Q: How can a small helical protein hold on to a surface where a few greasy side chains lie among many acidic and basic ones? The target is the ribonuclease VapC from the Microgenomates group.

Target: MDKFLIDSDIIIWYLKGRDKEVQLLEELSRKGELFTSVVTIAEIRAGLTKDAKKIIRELKNIFKPLDITEEIAELTGEFKQKYKLDIADMFIAATAVVNKLTLVTYNKKHFSMPQIKLYSVSTPR

Starting 74-residue minibinder: MKLSKKEKKEKEEYKERAAHIYFNTNLSKFLKKEGITLEDYLSSDDDDIKEELMKMFMETDLFKELQEKLKELN

In silico complex, binder last:
């Protein structure tokens, strides 16, 4: 059974009800477990302007949240030094590598590391 | 194959999370027809409106489809 790490943009569109992301997440849930990073939760919370507690509670019922460990933090620093990309993306990359997850993101350009397994997002509707 | 205690717990957690996503997927499709996002529904403090929307959803083919999806998890 596969293990998927879901990036913030996909979850945000899911919350807005966009068909692509709604269908994608159901498709992925049939293939395996859905995870998110606490960094992603922070990004989503920062974008919420009302009743964030209810929304965050529901997200935790769908996605298993993964904490930042010391191993993840150290690898994030290595990625940041090597790739010089946004640190939030480097935390996501490190979380996927350390936990051996397939990353699901639209921003593939920021995740060119050879250690990253990317999910091919192509869902006919 | 015989599952360990840890593997049984992980399988049950997976089923619970998958059930939530199946439910929200079909609810979101219904809400979209009503011009409402999943975010708006979840964040609303108006319990009477949420209850009314849920009763409407439960009368739809989307809810029947959801019930079939949930059977697949067992």
């Amino acid at each position: 059974m596969d293990k998927f790490l879901i990036d913030s943009d996909i979850i945000i569109w899911y919350l807005k009800g966009r068909d692509k992301e709604v269908q994608l997440l159901e498709e992925l849930s049939r293939k395996g477990e859905l995870f998110t990073s606490v960094v992603t939760i922070a990004e989503i919370r920062a974008g919420l302007t009302k009743d964030a507690k209810k929304i965050i509670r529901e997200l935790k019922n769908i996605f298993k949240p993964l904490d930042i460990t010391e191993e993840i933090a150290e690898l994030t620093g290595e990625f940041k030094q090597k790739y010089k990309l946004d640190i939030a993306d480097m935390f996501i990359a490190a979380t996927a590598v350390v936990n051996k997850l397939t990353l699901v993101t639209y921003n593939k350009k920021h995740f060119s590391m050879p250690q990253i397994k990317l999910y091919s997002v192509s869902t006919p509707r | 194959m015989k599952l360990s205690k840890k593997e049984k717990k992980e399988k049950e957690e997976y089923k619970e999370r998958a059930a939530h996503i199946y439910f929200n997927t079909n609810l979101s499709k219904f809400l979209k027809k009503e011009g409402i996002t999943l975010e708006d529904y979840l964040s609303s403090d108006d319990d009477d409106i949420k209850e009314e929307l849920m009763k409407m959803f439960m009368e739809t083919d989307l809810f029947k489809e959801l019930q079939e999806k949930l059977k697949e998890l067992n």

A: It has to cover the nonpolar groups without stranding the charges around them. All structures and outcomes here are computed, and none of these binders has been made or assayed.

Q: With the start as the current lead, take binder Arg17 to Tyr, Thr25 to Val, Lys32 to Glu and Asp45 to Tyr. On the target, Arg17 hydrogen-bonds to the Lys60 and Phe63 backbone, Thr25 touches Val22 and Glu26, Lys32 pairs with Asp19, and Asp45 with Lys54.

A: The mutant scores far below the lead and has no reliable placement. Losing two salt bridges and arginine's hydrogen bonds may be responsible.

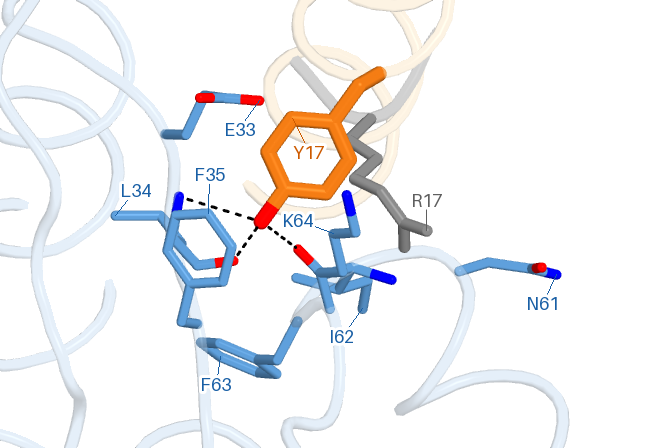
Arg17 to Tyr near target Ile62, Phe63 and Lys64, with the old side chain gray, the new one orange and target residues blue. Throughout, dashed lines are the polar contacts of just the one model drawn; only those that persist from model to model count as bonds in the text.

Q: What about Arg17 to Tyr with Lys32 to His, Ser43 to Gln and Ser44 to Asp? Ser43 touches target Lys50 and Ile55, and Ser44's backbone bonds to target Lys54.

A: Predicted affinity is much lower, and the docking is uncertain. Both mutants give up Arg17 and Lys32, making those losses the shared suspects.

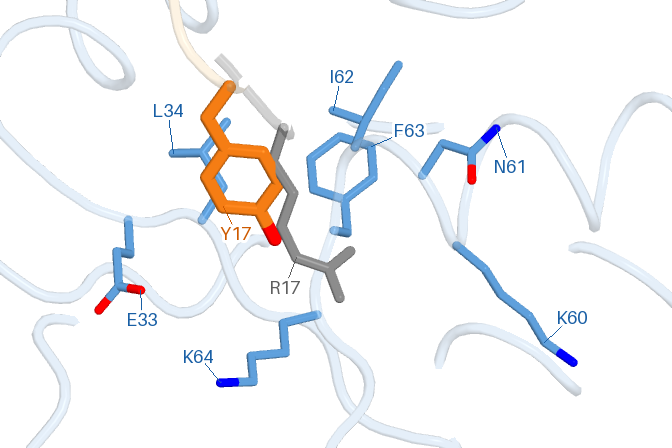
Arg17 to Tyr beside target Lys60, Phe63 and Lys64.

Q: And Ala18 to Gln, Thr25 to Ser, Glu39 to Ala and Leu42 to Lys? Ala18 has no steady partner, Glu39 contacts target Leu15, Lys16 and Ile55, and Leu42 lies against target Glu58.

A: This outperforms the start in silico and becomes the current lead, with all four substitutions. Gln18 reaches target Ser29, Ser25 hydrogen-bonds to target Glu26, and Lys42 pairs with Glu58. Ala39 keeps the backbone bond to Leu15. The added polar contacts may outweigh the lost Lys16 salt bridge.

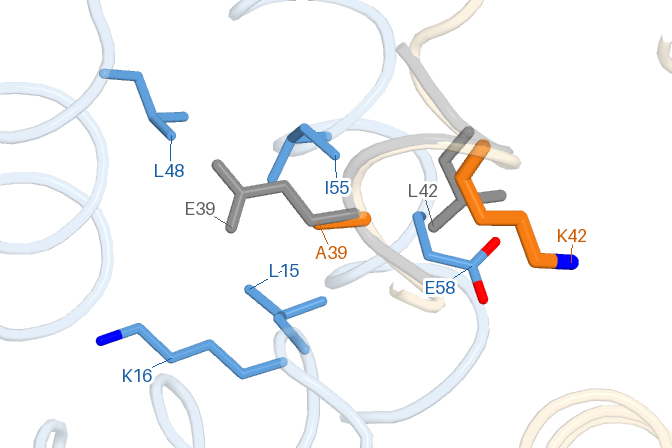
Glu39 to Ala and Leu42 to Lys near target Leu15, Lys16 and Glu58.

Q: Consider Tyr14 to Lys, Gln18 to Asn, Ser44 to Val and Asp45 to Arg. Binder Tyr14 covers target Met1, Gly32 and Glu33 and bonds to the Ser29 backbone.

A: Computed binding goes down sharply, leaving no dependable geometry. Lysine probably cannot replace the ring's broad contact, and Arg45 would face positive target Lys54.

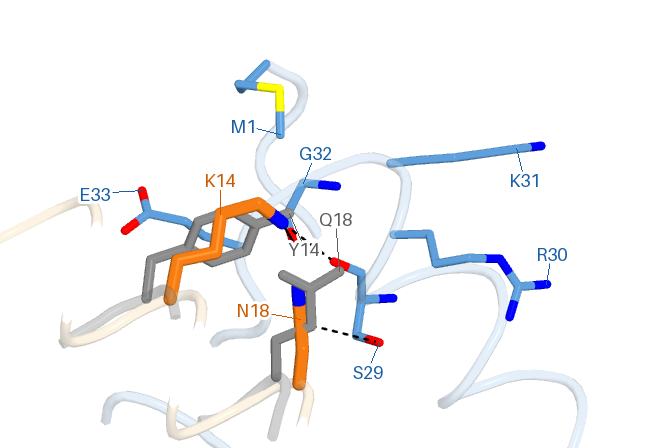
Tyr14 to Lys and Gln18 to Asn near target Met1, Ser29 and Glu33.

Q: How do Tyr14 to Lys, Ile21 to Gln, Thr37 to Trp and Asp45 to Tyr fare? Ile21 meets target Glu26, Ser29, Leu34 and Ile62; Thr37 meets target Lys16.

A: They are far inferior by the score, with the binder's position unresolved. Polar glutamine probably suits those nonpolar neighbors poorly.

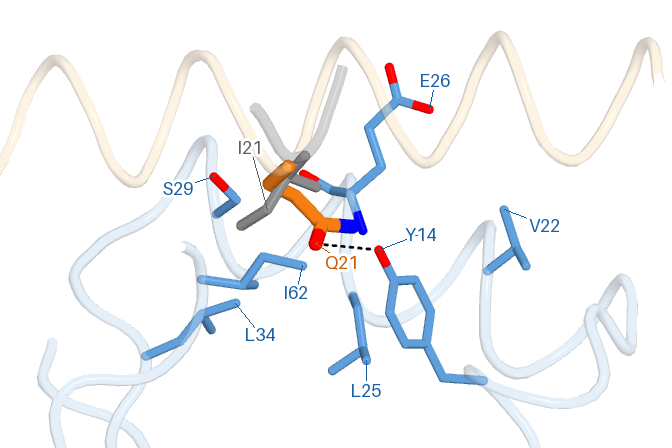
Ile21 to Gln among target Leu25, Leu34 and Ile62.

Q: Take Thr37 to Val, Leu38 to Phe, Lys42 to Glu and Asp45 to Ser. Leu38 rests on the target's Tyr14.

A: The mutant underperforms badly in silico and finds no convincing fit. Glu42 may repel target Glu58, and the ring at 38 may be too bulky.

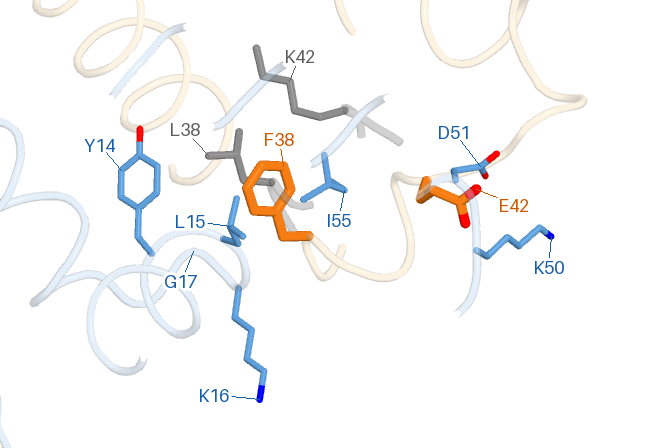
Lys42 to Glu and Leu38 to Phe, overlaid on the earlier pose near target Tyr14, Leu15 and Ile55.

Q: What of Arg17 to Lys, His20 to Ser, Tyr22 to Arg and Lys69 to Arg? On the target, Arg17 now spans Asn61 to Lys64, His20 touches Glu58 and Asn61, Tyr22 touches Glu26 and Arg30, and Lys69 pairs with Glu26.

A: Predicted affinity is far lower. The binder shifts: Lys17 and Ser20 touch only Ile62, Arg69 has no steady partner, and Arg22 approaches Arg30, a likely repulsion. Keeping the charge at 17 does not preserve its contacts here.

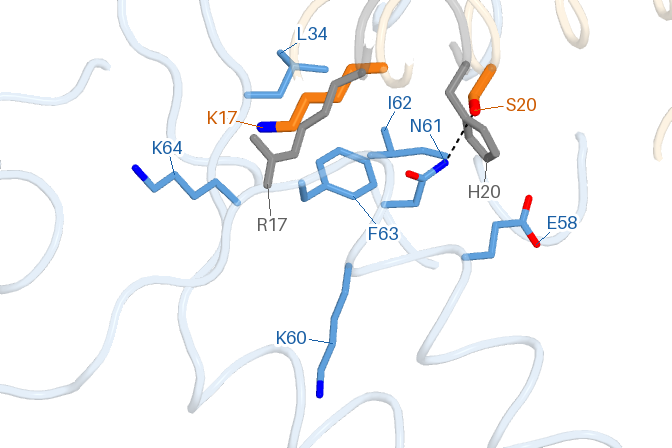
Arg17 to Lys and His20 to Ser near target Asn61, Ile62 and Lys64.

Q: And Ile21 to Leu, Tyr22 to Phe, Lys29 to Arg and Lys42 to Leu? Lys29 has no lasting contact, while Lys42 pairs with target Glu58.

A: Computed binding goes up greatly, and all four enter the current lead. Leu21 nestles against target Tyr14, Leu25 and Ile62, its backbone bonding to that tyrosine. Phe22 keeps the old ring's partners, Arg29 pairs with target Glu26, and Leu42 touches Glu58 without a salt bridge. Better nonpolar fit and the new charge pair plausibly contribute, though neither is isolated.

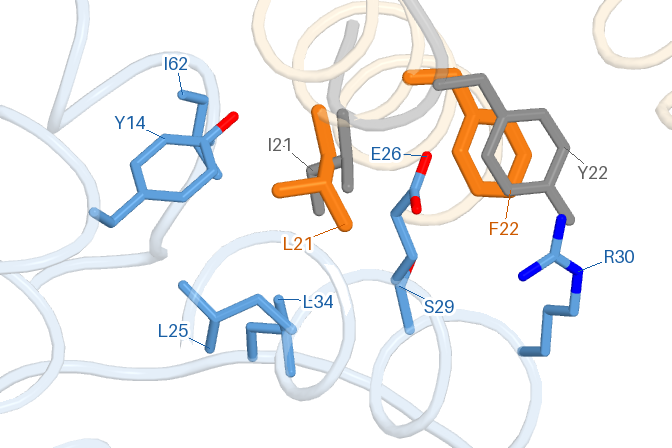
Ile21 to Leu and Tyr22 to Phe near target Tyr14, Leu25, Arg30 and Ile62.

Q: Consider binder Tyr14 to Ala, Gln18 to Leu, Thr37 to Met and Lys69 to Glu. Gln18, like Tyr14, now bonds to the target's Ser29 backbone.

A: This scores far below the current lead. Ala14 touches only target Glu33, Leu18 merely touches Ser29, Met37 stays on target Lys16, and Glu69 lacks a partner. Losing the ring and both hydrogen bonds probably matters.

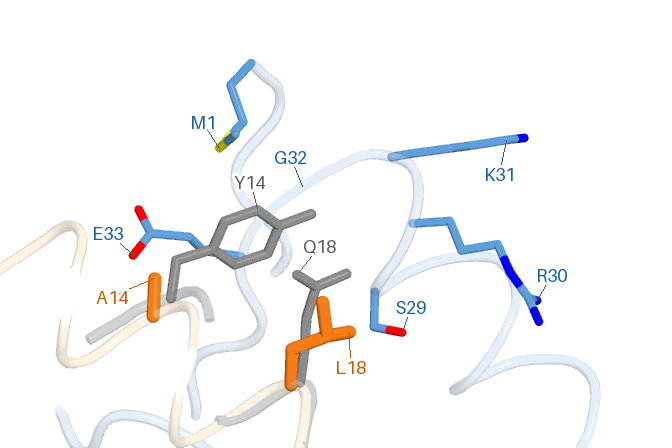
Tyr14 to Ala and Gln18 to Leu near target Ser29, Gly32 and Glu33.

Q: What about binder Tyr14 to Lys, Arg17 to Lys, Phe22 to Leu and Ser25 to Met? Ser25 now hydrogen-bonds to the target's Tyr14.

A: By the score it is greatly inferior, with no trustworthy arrangement. Several hydrogen bonds along the first helix are presumably lost together.

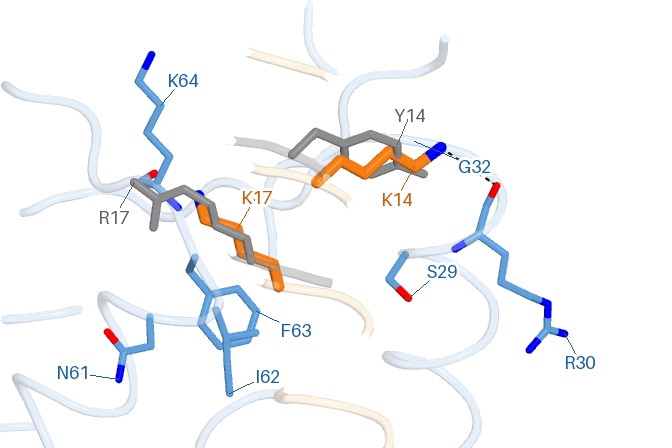
Tyr14 to Lys and Arg17 to Lys near target Ser29, Phe63 and Lys64.

Q: Take Asn26 to His, Ala39 to Met, Ser44 to Asn and Lys69 to Glu. Asn26 grazes target Glu26, Ala39 and Ser44 bond through their backbones, and Lys69 pairs with Glu26 close to target Arg30.

A: Predicted affinity is about unchanged, so the lead stays. His26 still grazes, both backbone bonds survive, Met39 adds target Leu48, and Glu69 pairs with Arg30. Backbone bonds can tolerate different side chains, and one salt bridge may simply replace another.

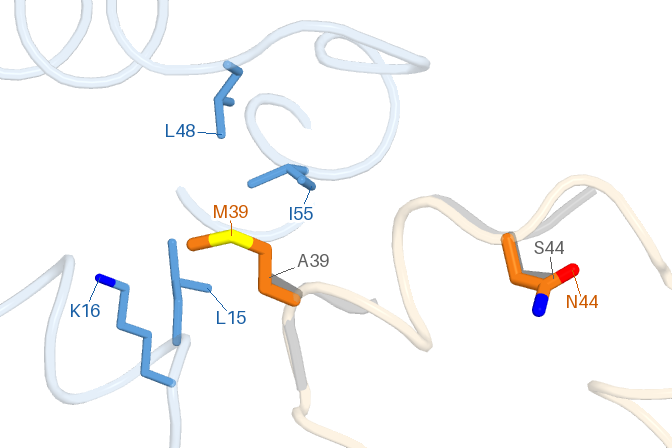
Ala39 to Met and Ser44 to Asn near target Leu15, Leu48 and Ile55.

Q: And Leu21 to Trp, Phe22 to Tyr, Arg29 to His and Leu38 to Ala? Leu38 now lies against target Tyr14 and Leu15, with a backbone bond to the latter.

A: Computed binding goes down steeply, and no clear pose emerges. Tryptophan may overfill Leu21's space while alanine leaves a gap at 38.

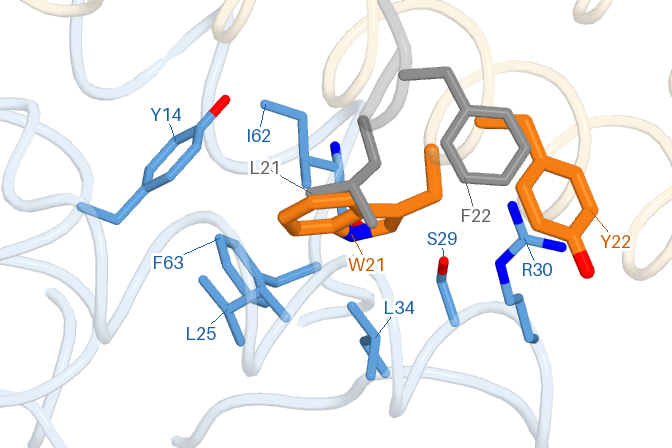
Leu21 to Trp and Phe22 to Tyr near target Leu25, Arg30 and Ile62.

Q: How about Arg17 to Gln, His20 to Gln, Leu38 to Ile and Asp45 to Phe? Arg17 again bonds to the target's Lys60 and Phe63 backbone, and His20 touches target Asn61.

A: It underperforms heavily in silico, its placement doubtful. Glutamine probably lacks arginine's reach, and phenylalanine cannot pair with target Lys54.

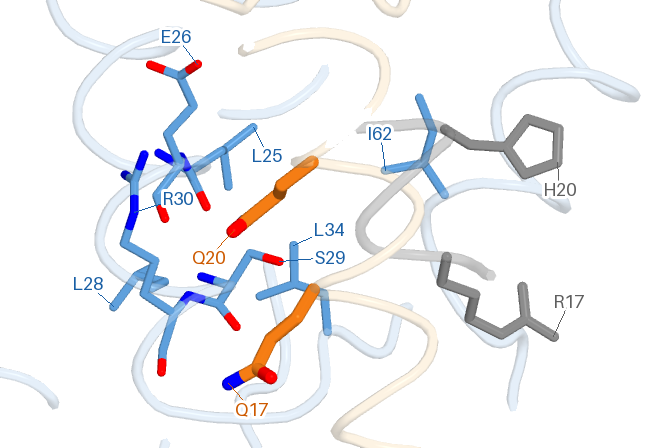
Arg17 to Gln and His20 to Gln, overlaid on the earlier pose near target Leu25, Leu34 and Ile62.

Q: Consider Leu21 to Glu, Arg29 to His, Leu42 to Met and Lys69 to Tyr. Arg29 and Lys69 both pair with target Glu26.

A: The mutant scores far below the lead and cannot be placed reliably. Burying a charge at 21 while giving up both salt bridges is probably costly.

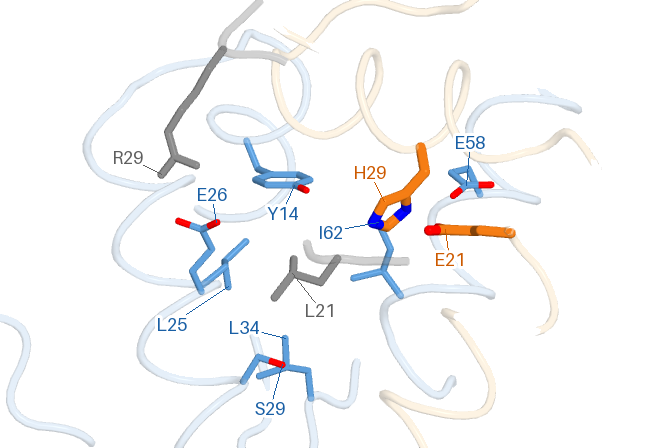
Leu21 to Glu and Arg29 to His, overlaid on the earlier pose near target Leu25, Glu26 and Ile62.

Q: What of binder Tyr14 to Thr, Leu21 to Tyr, Asn26 to Ala and Ala39 to Ser? Leu21 occupies the target's nonpolar patch, and Ala39 touches target Leu15.

A: Predicted affinity is much lower. Thr14 contacts only target Glu33, Ala26 loses touch, and Ser39 keeps Leu15. Tyr21 gains a bond to the target's Val22 backbone, but the backbone bonds from binder positions 21 and 25 to target Tyr14 disappear, suggesting a disturbed fit.

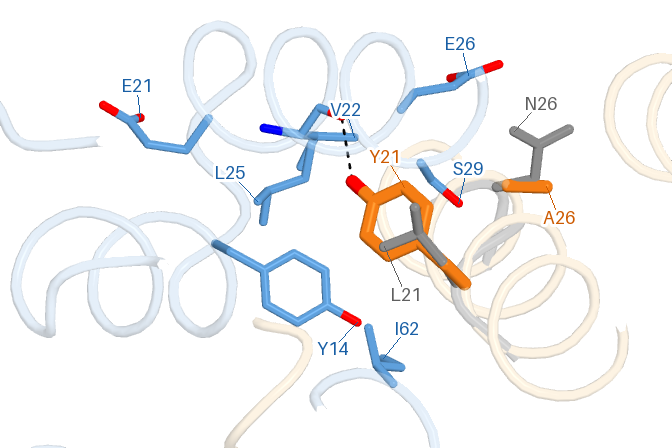
Leu21 to Tyr and Asn26 to Ala near target Tyr14, Val22 and Glu26.

Q: Take His20 to Lys, Asp40 to Arg, Ser44 to Asp and Asp45 to Trp. Asp40 has no steady partner, while Ser44 and Asp45 engage target Lys54.

A: It is far inferior by the score. Lys20 retains target Asn61, and Arg40 and Trp45 hold nothing steadily. Asp44 pairs with Lys54 but approaches target Asp51, possibly repelling it. Several hydrogen bonds along the first helix also vanish.

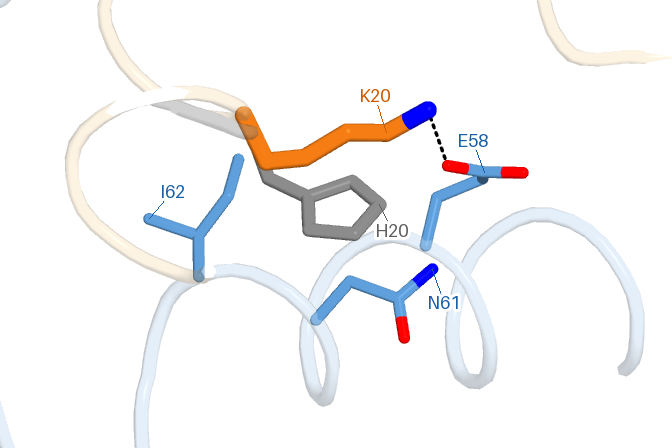
His20 to Lys near target Glu58, Asn61 and Ile62.

Q: And Ser25 to Pro, Asp40 to Asn, Leu42 to Met and Ser43 to Thr? Ser25 bonds to target Tyr14, and Ser43 touches target Ile55.

A: Computed binding goes down a long way, with no credible docking. Proline lacks both a hydroxyl and a backbone NH, and probably distorts the helix.

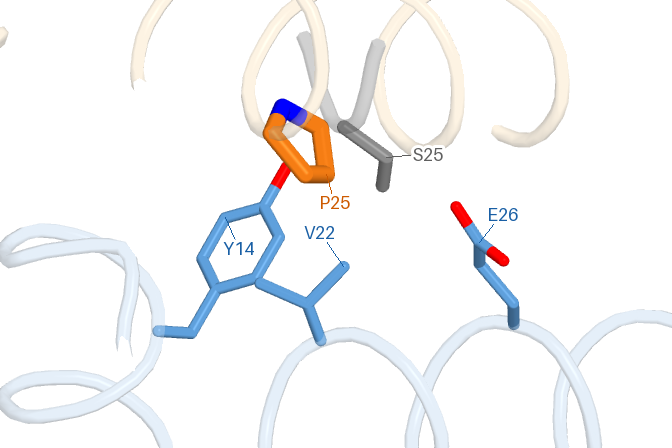
Ser25 to Pro near target Tyr14, Val22 and Glu26.

Q: What about Gln18 to Met, Leu38 to Ile, Asp40 to Asn and Lys69 to Thr? On the target, Gln18 holds Ser29, Leu38 holds Tyr14 and Leu15, and Lys69 holds Glu26.

A: This scores below the lead. Met18 touches Ser29 without bonding, Asn40 stays unpartnered, and Thr69 only brushes target Arg30. Ile38 loses Tyr14 and the backbone bond to Leu15, suggesting that leucine's shape matters.

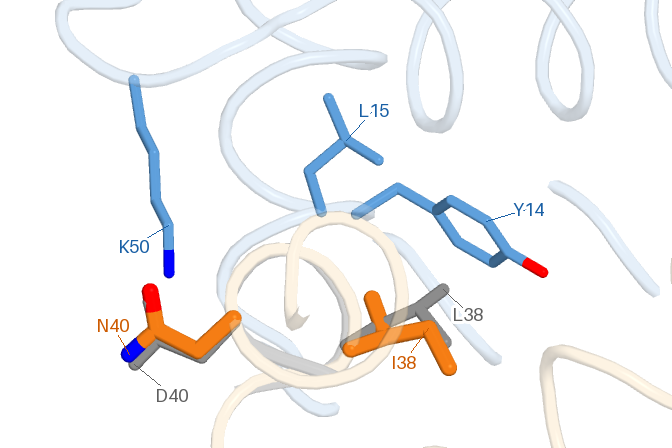
Leu38 to Ile and Asp40 to Asn near target Tyr14, Leu15 and Lys50.

Q: Which design comes out best overall?

A: The current lead, whose predicted affinity is far higher than the start's and whose interface is confidently modelled. It carries Gln18, Leu21, Phe22, Ser25, Arg29 and Ala39, with position 42 back to leucine.

Final sequence: MKLSKKEKKEKEEYKERQAHLFFNSNLSRFLKKEGITLADYLSSDDDDIKEELMKMFMETDLFKELQEKLKELN

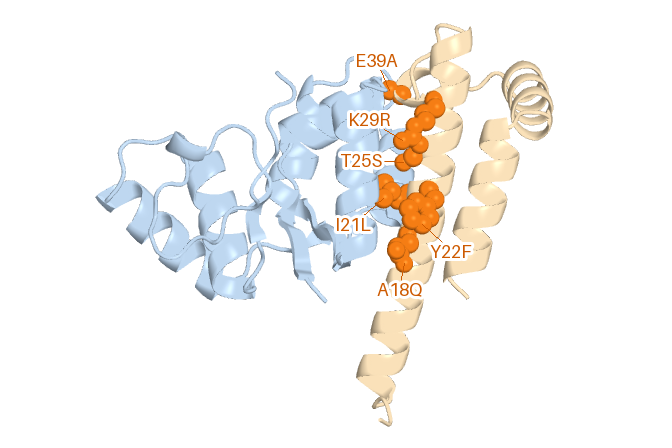
The final complex, with the target pale blue, the binder pale orange and side chains that differ from the start as orange spheres.

Q: What does this target want from a binder?

A: Substitutions always come in groups, so individual roles are inferred. The predictions favor leucines at binder positions 21 and 38, covering target Tyr14, Leu15, Leu25 and Ile62, and an aromatic ring at 22. They favor binder Tyr14, Arg17 and Gln18 for bonding to the target's backbone, and a small hydroxyl at 25. Binder Arg29, Lys32 and Asp45 complement target Glu26, Asp19 and Lys54, while positions 26, 39, 44 and 69 appear more tolerant. The predictions disfavor replacing binder Tyr14 or Arg17, putting bulky or polar groups at 21, placing proline in the first helix, and bringing new like charges together.